Mutations in a minibinder against integration host factor subunit beta

The target was integration host factor subunit beta from Amoebophilaceae, possibly a single domain of it. Integration host factor is a bacterial protein that bends DNA.

Target sequence: MTKSEVILAIARKTGIDKEDVKNTIDELFRVIQDAVIDDHRVHFSGFGSFSKKKRAKKIGRNISTNTAIVVEEHYIPFFKHSKFFAAKIKAAGAT

Starting binder, a 63-residue helical miniprotein: SSIEDFLVFSGFFTKEEAEELVEVLKERAKERFGGEPDEFEVMFLAAMVVSALRRIKERKEKS

Structure prediction before any mutation:
Amino acid sequence: MTKSEVILAIARKTGIDKEDVKNTIDELFRVIQDAVIDDHRVHFSGFGSFSKKKRAKKIGRNISTNTAIVVEEHYIPFFKHSKFFAAKIKAAGAT
Amino acid sequence: SSIEDFLVFSGFFTKEEAEELVEVLKERAKERFGGEPDEFEVMFLAAMVVSALRRIKERKEKS
């Protein structure tokens, strides 16, 4: 399911113009990304939260060459699901 | 609330303004979606408001 398909589904369900739905979704993503970059947590009740997580420096191995590589300390985007979301998925699998 | 924080992070609202707007958006969500609105419905309306303000700001900067 693509971004365009999601936008169309929302527009159909709500009666909101498709272009307005697109602009709304784009703005939501923009604010989430900017807030997380600025070290904030963005929380959606019943769904989950978006943040960044620090990864420590480590020594890895290039499998192709069997040589050591250094992975420097860095940040990654991180999503933590809510318990409610997890429960909904679990319940659906049981039926 | 996370919706208040979103509005503040957008750069268009103070904390106090965001608190007031969330209450308005809850009423609009009740009218639009019926019943007691969930947080996602109110968040969607908040993002619509910010999106419109962003476009207005961009037009002014071009003129």

The site examined comprised target helix residues I10, D20, V21, N23, T24, E27, L28, R30, V31 and A35, strand residues V42, H43, F44 and F47, and loop residues I16, H40, R41, S45 and G46. All structures were modeled, and every binding outcome was a prediction from those models rather than a measurement.

Each mutant was made from, and compared with, the best design so far, called the parent. Mutations always refer to the binder, and target residues are identified as such. The first parent was the starting binder, which could not be placed on the target with confidence.

Mutant 1. Introduced into the starting binder, F6->P was a predicted setback for binding. Neither version had a reliable pose, so no contacts could be compared. Proline lacks a backbone amide hydrogen and may have disturbed helix 1, where this residue lay. The parent was retained.

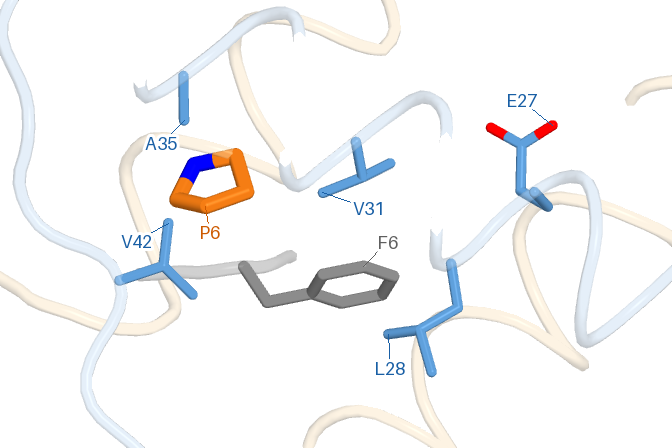
F6->P near target L28, V31 and A35, with the old side chain in gray, the new one in orange and target residues in blue. Only one of the repeated predictions is pictured each time, with dashes for its possible hydrogen bonds; the text follows the consensus of the predictions, so the two can differ.

Mutant 2. R32->Q/M43->K/E58->M was likely a setback and was discarded. It removed a positive charge from helix 2, while in helix 3 it replaced a hydrophobic residue with a charged one and an acidic residue with a hydrophobic one. Placement remained uncertain, and the loss could not be assigned to any one mutation.

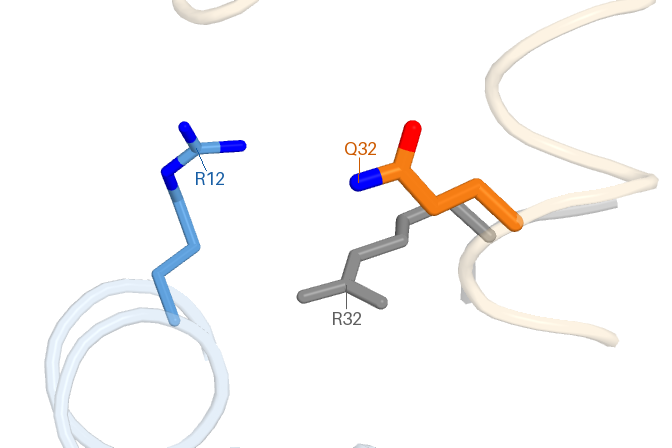
R32->Q near target R12, with the parent laid onto the mutant's pose.

Mutant 3. On assessment, F44->L seemed to hurt predicted binding. This helix 3 position stayed hydrophobic but lost its aromatic ring and some volume. With neither binder docked convincingly, contacts offered no explanation, and the parent kept F44.

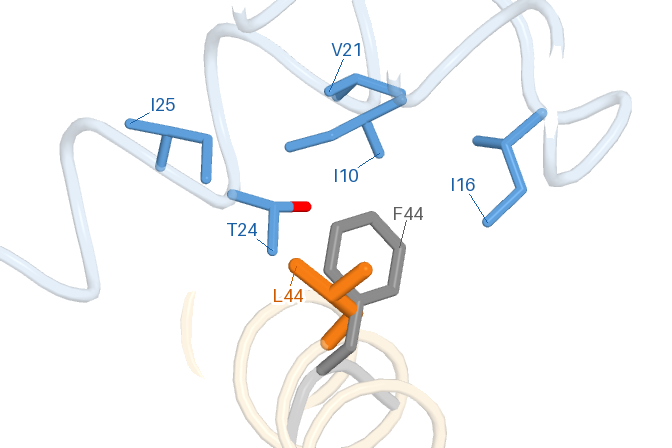
F44->L near target I10, I16, V21 and T24.

Mutant 4. Carrying F9->N/R54->T/R55->L, the modeled complex appeared less stable than that of the parent. A helix 1 aromatic residue became small and polar, and helix 3 lost two positive charges. No dependable pose emerged to distinguish these effects, and none of the mutations was kept.

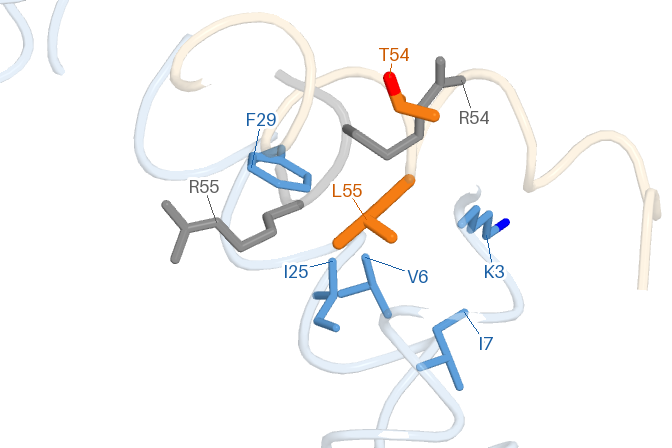
R54->T/R55->L near target K3, V6, I7, I25 and F29, with the parent laid onto the mutant's pose.

Mutant 5. In the starting binder, A47->S was a setback for predicted binding and was dropped. Serine added a hydroxyl to helix 3 and generally favors helices less than alanine does. Either property could have mattered, but the binder's position was still unresolved.

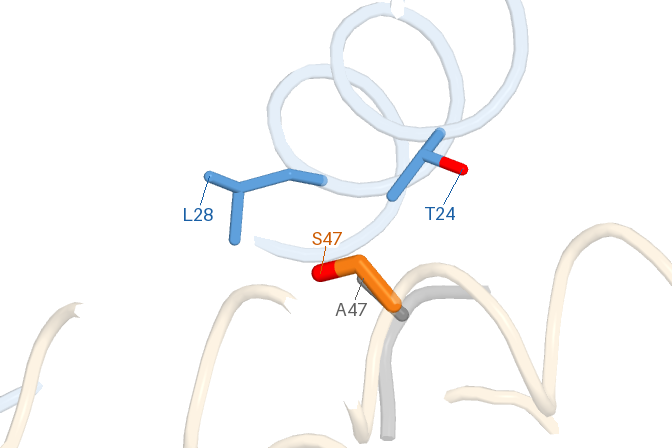
A47->S near target T24 and L28.

Mutant 6. R32->Y/V50->N/S51->H was likely a step backward. It put an aromatic ring in place of a helix 2 charge, and larger polar side chains at neighboring positions in helix 3. Without a trustworthy model of the interface the cause remained open, and the parent stood.

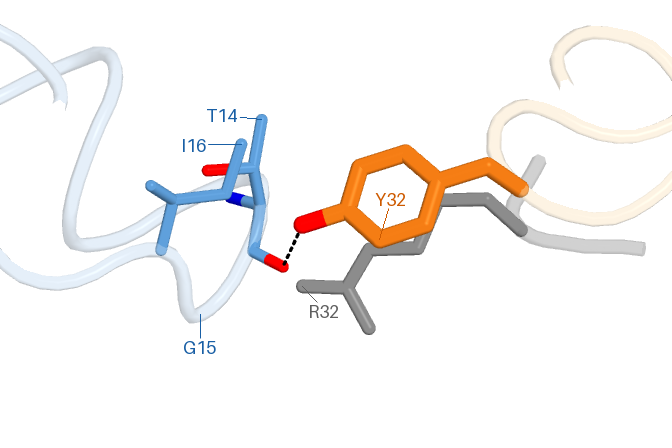
R32->Y near target T14, G15 and I16.

Mutant 7. F6->L/S51->K seemed to weaken predicted binding. Helix 1 lost an aromatic ring, and a small helix 3 residue gave way to a long, positively charged one. Again there was no reliable pose to interpret, and the pair was discarded.

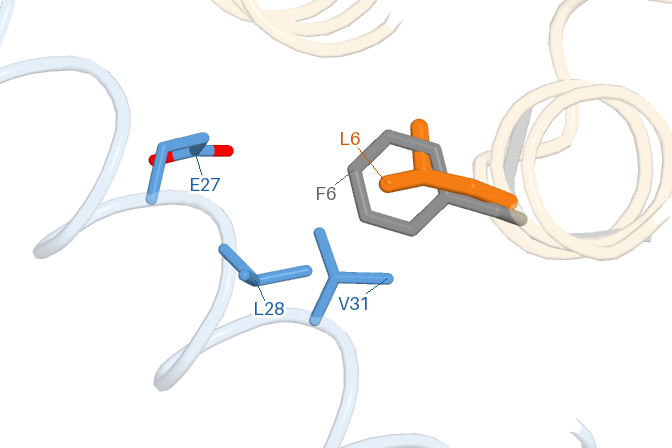
F6->L near target E27, L28 and V31.

Mutant 8. With M48->H/R55->Y, the modeled complex appeared less stable than the parent's. Both mutations placed rings on helix 3, one replacing a flexible hydrophobic chain and the other a positive charge. The binding arrangement stayed undefined, and the starting binder remained the parent.

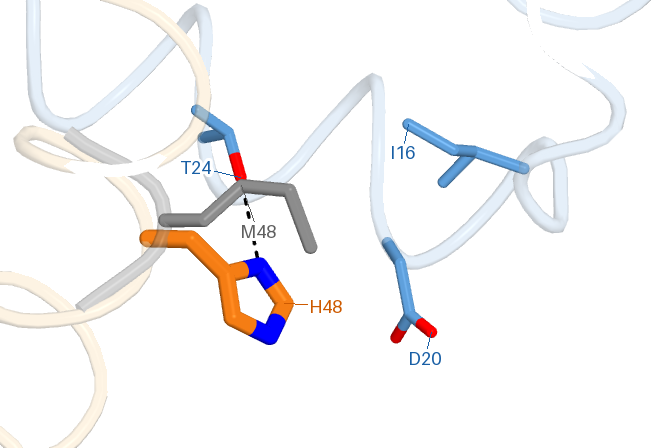
M48->H near target I16, D20 and T24.

Mutant 9. Introduced together, F40->Y/M43->I/M48->W gave a large improvement in predicted binding. The binder now had a confident pose, with all three helix 3 residues touching the target. Y40 lay against target F47, I43 against target F44, and W48 across target I16, D20 and T24.

Isoleucine and tryptophan are less flexible than methionine, and the broad indole ring can cover both an aliphatic side chain and the carbon atoms of polar ones. These properties plausibly suited the surface, although the mutant did not separate the three contributions. It became the parent.

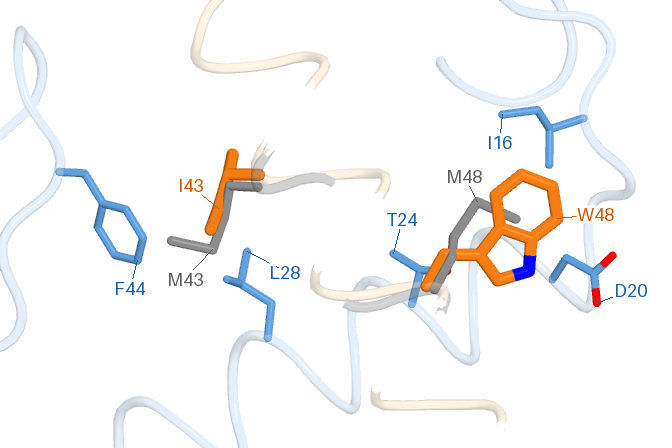
M43->I/M48->W near target I16, D20, T24, L28 and F44.

Mutant 10. F9->V was likely a major setback. In the parent, F9 extended from helix 1 to pack against target A35, H40 and V42, whereas the valine mutant could not be placed confidently. Valine is hydrophobic but short and beta-branched, which suggested that this patch needed the reach or flat face of the ring. F9 was retained.

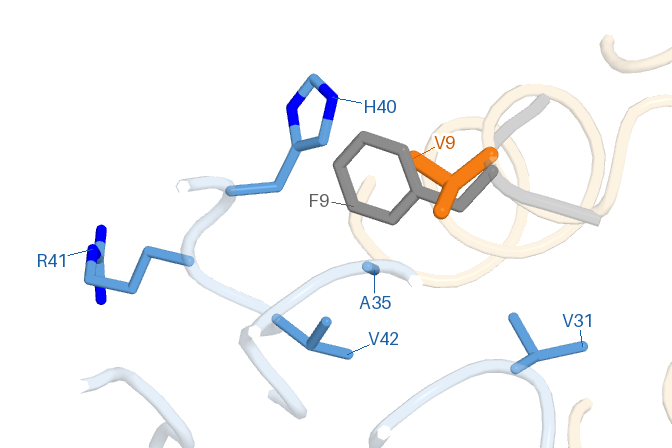
F9->V near target A35, H40 and V42.

Mutant 11. I3->V seemed to help predicted binding. Neither side chain at this helix 1 position made steady contact with the target. Elsewhere, binder S2 lost its packing against target H43, and binder F6 lost its packing against target F44. These changes did not explain the gain, though removing a methyl group may have altered how helix 1 settled. The mutation was carried forward.

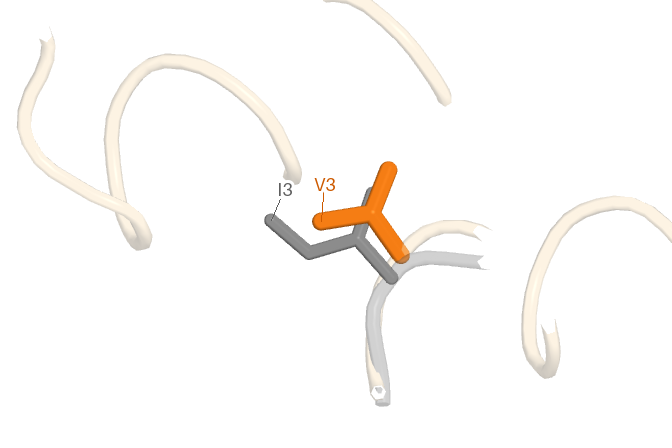
I3->V, with no target residue close enough to be drawn.

Mutant 12. Carrying E39->Y/Y40->L, the modeled complex appeared less stable than the parent's. In helix 3, E39 had only grazed target S45, while Y39 packed against target F44 and S45. Next to it, Y40 had rested on target F47 and hydrogen-bonded to the backbone of target G46, but L40 held no steady contact. The loss at position 40 may have outweighed the new packing at 39. Neither mutation was kept.

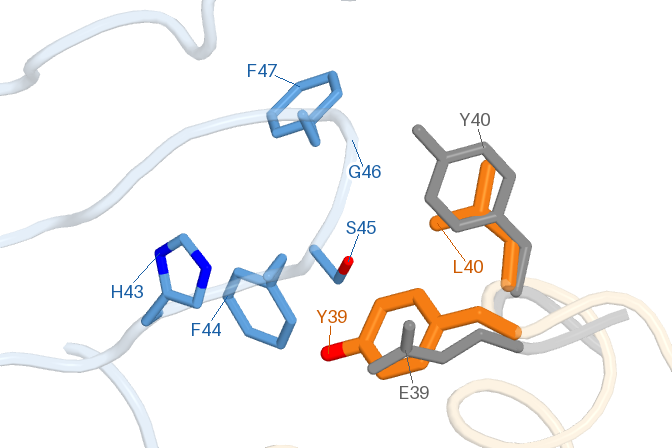
E39->Y/Y40->L near target F44, S45, G46 and F47.

Mutant 13. Introduced alone, R32->Q was a large setback for predicted binding. R32 had reached from helix 2 to target I16, and with glutamine the pose became uncertain. The long arginine side chain may have covered the isoleucine in a way that glutamine could not. That contact seemed a thin explanation for so large an effect, and the lost charge may also have mattered. The parent was unchanged.

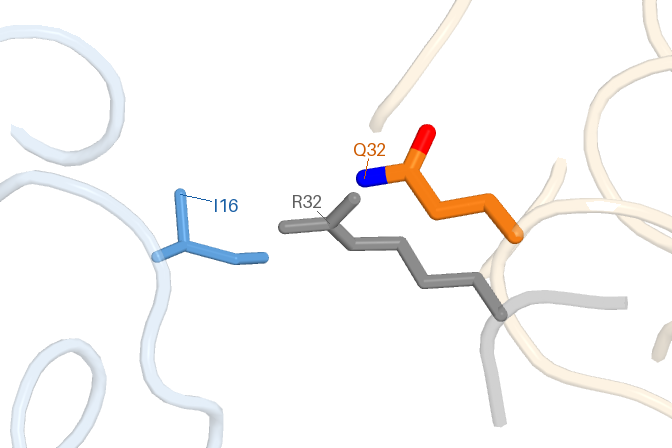
R32->Q near target I16.

Mutant 14. V50->S/E58->K was likely an improvement. In helix 3, V50 had simply packed against target E27, and S50 kept that contact while adding a hydrogen bond. E58 had brushed target R30, whereas K58 made no lasting contact. A hydroxyl is a better partner for a carboxylate than a methyl group is, so S50 was a plausible source of the gain, but it was not tested apart from K58. Both mutations entered the new parent.

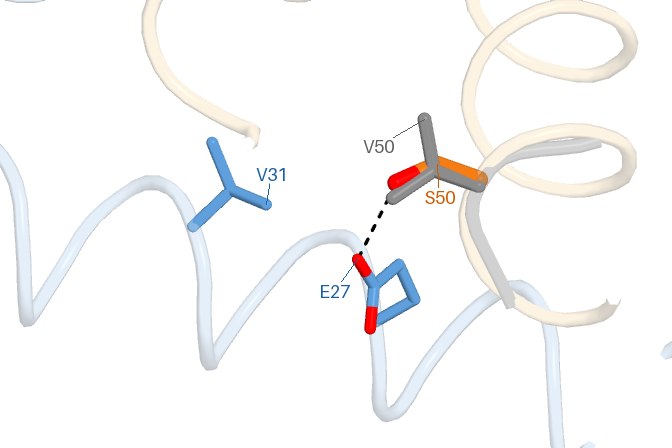
V50->S near target E27 and V31.

Mutant 15. F9->Q/S50->T seemed to hurt predicted binding severely, and no reliable pose remained. Glutamine replaced the ring that had covered target A35, H40 and V42. Threonine preserved a hydroxyl at the position bonded to target E27 but added a methyl branch. Given the F9->V result, losing the ring could have been sufficient, so the effect of threonine was unresolved. The pair was rejected.

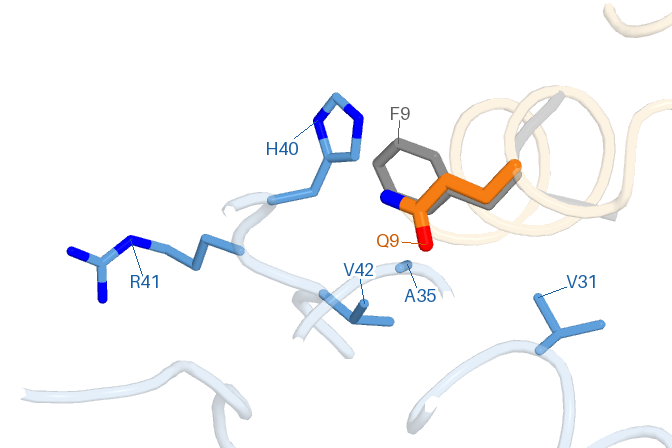
F9->Q near target A35, H40 and V42, with the mutant laid onto the parent's pose.

Mutant 16. With F9->D/A47->S/R55->N, the modeled complex appeared far less stable than the parent's, and its geometry was no longer dependable. Aspartate put a charge where F9 had met a largely nonpolar patch. In helix 3, A47 had lightly touched target T24, E27 and L28, and R55 had packed against target N23. The result was consistent with a need for F9, although A47->S had also been unfavorable alone in the starting binder. All three mutations were discarded.

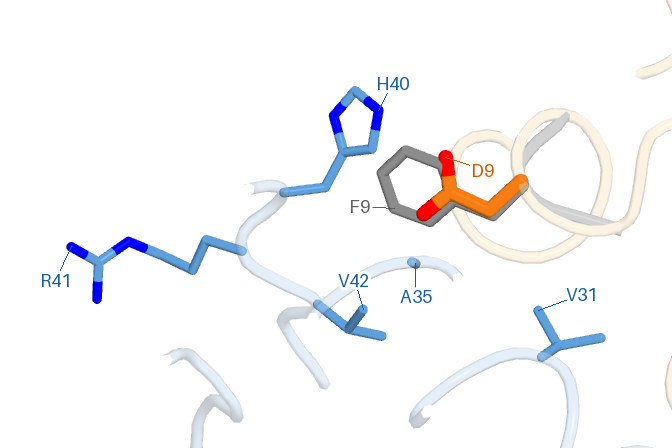
F9->D near target A35, H40 and V42, with the mutant laid onto the parent's pose.

Mutant 17. Introduced into the parent, F44->H/S51->T/R54->K was a large setback for predicted binding and left the binder without a convincing placement. All three sites were in helix 3. Binder F44 had packed among target I10, I16, V21 and T24, a mostly hydrophobic cluster probably ill suited to the smaller, polar histidine. S51 had contacted target N23 and E27. R54 had packed against target E27 and R30, forming a salt bridge with the former despite the nearby like charge of the latter. Any of the mutations could have contributed, and none was kept.

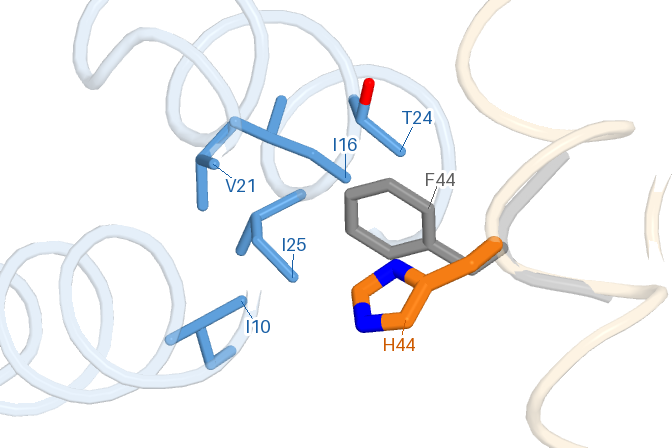
F44->H near target I10, I16, V21 and T24, with the mutant laid onto the parent's pose.

Mutant 18. Y40->F was likely neutral. Phenylalanine gave up the hydrogen bond to the backbone of target G46 but still packed against target F47, and binder A47 gained packing against target L28. Together with the lost contact of leucine in mutant 12, this suggested that the ring mattered more than the hydroxyl. It also implied that F40->Y was not the main source of the gain in mutant 9. The parent kept Y40.

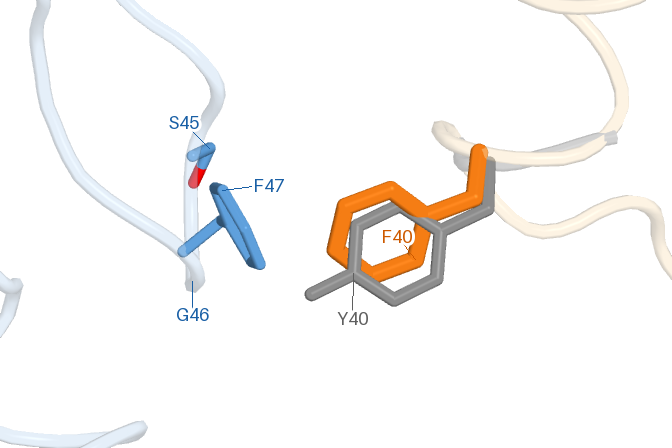
Y40->F near target S45, G46 and F47.

Mutant 19. S2->N/R54->K seemed to weaken predicted binding greatly, and the pose again became unreliable. In helix 1, S2 had hydrogen-bonded to the backbone of target H43 and S45, an arrangement that the larger asparagine might not reproduce. Lysine kept the charge of R54 but lacked the flat guanidinium group, which offers several hydrogen-bond donors to a carboxylate such as target E27. Both mutants containing R54->K fared much worse, but each carried other mutations, so its role was not isolated. The parent was retained.

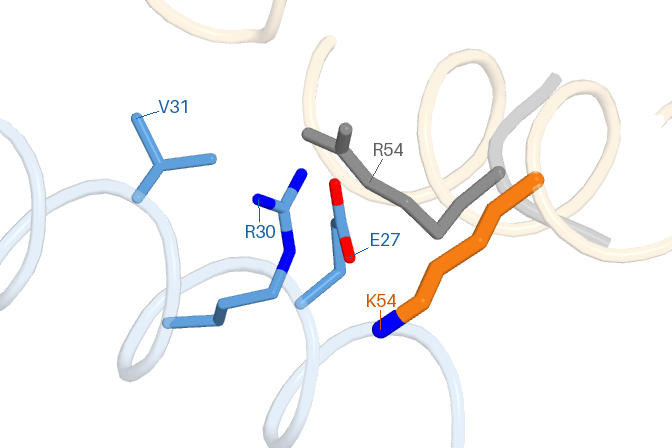
R54->K near target E27, R30 and V31.

The best design overall was mutant 14, which carried I3->V/F40->Y/M43->I/M48->W/V50->S/E58->K relative to the starting binder. It had a confidently modeled interface and was predicted to bind far better than the start.

Final sequence: SSVEDFLVFSGFFTKEEAEELVEVLKERAKERFGGEPDEYEVIFLAAWVSSALRRIKKRKEKS

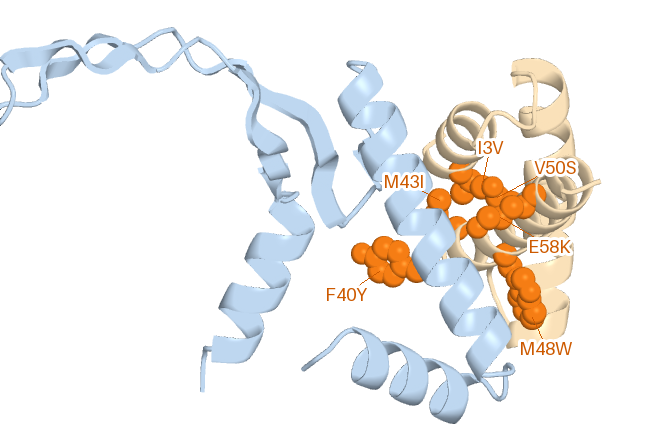
The whole final complex, with the target in pale blue, the binder in pale orange and the side chains that differ from the start as orange spheres.

For this target, the predictions favored a binder that covered several hydrophobic patches with large side chains from helices 1 and 3. In helix 1, F9 lay on target A35, H40 and V42, and F6 on target L28 and V31. In helix 3, binder F44 met target I10, I16, V21 and T24, W48 covered target I16, D20 and T24, and I43 packed against target F44. Position 40 called for an aromatic ring against target F47, with tyrosine and phenylalanine about equal.

Around this packing, the favored design placed small hydroxyl groups and arginines against polar partners. S2 bonded to the backbone of target H43 and S45. Target E27 received a hydrogen bond from S50, packing from S51 and a salt bridge from R54, while S51 and R55 contacted target N23. These preferences were less certain, because the positions were only changed in combination.

The predictions argued most clearly against replacing F9 with a smaller or polar residue and against exchanging R32 for glutamine, although R32 was not among the final design's main contacts. With less certainty, they disfavored proline at position 6, leucine at 40, leucine or histidine at 44, serine at 47 and lysine at 54.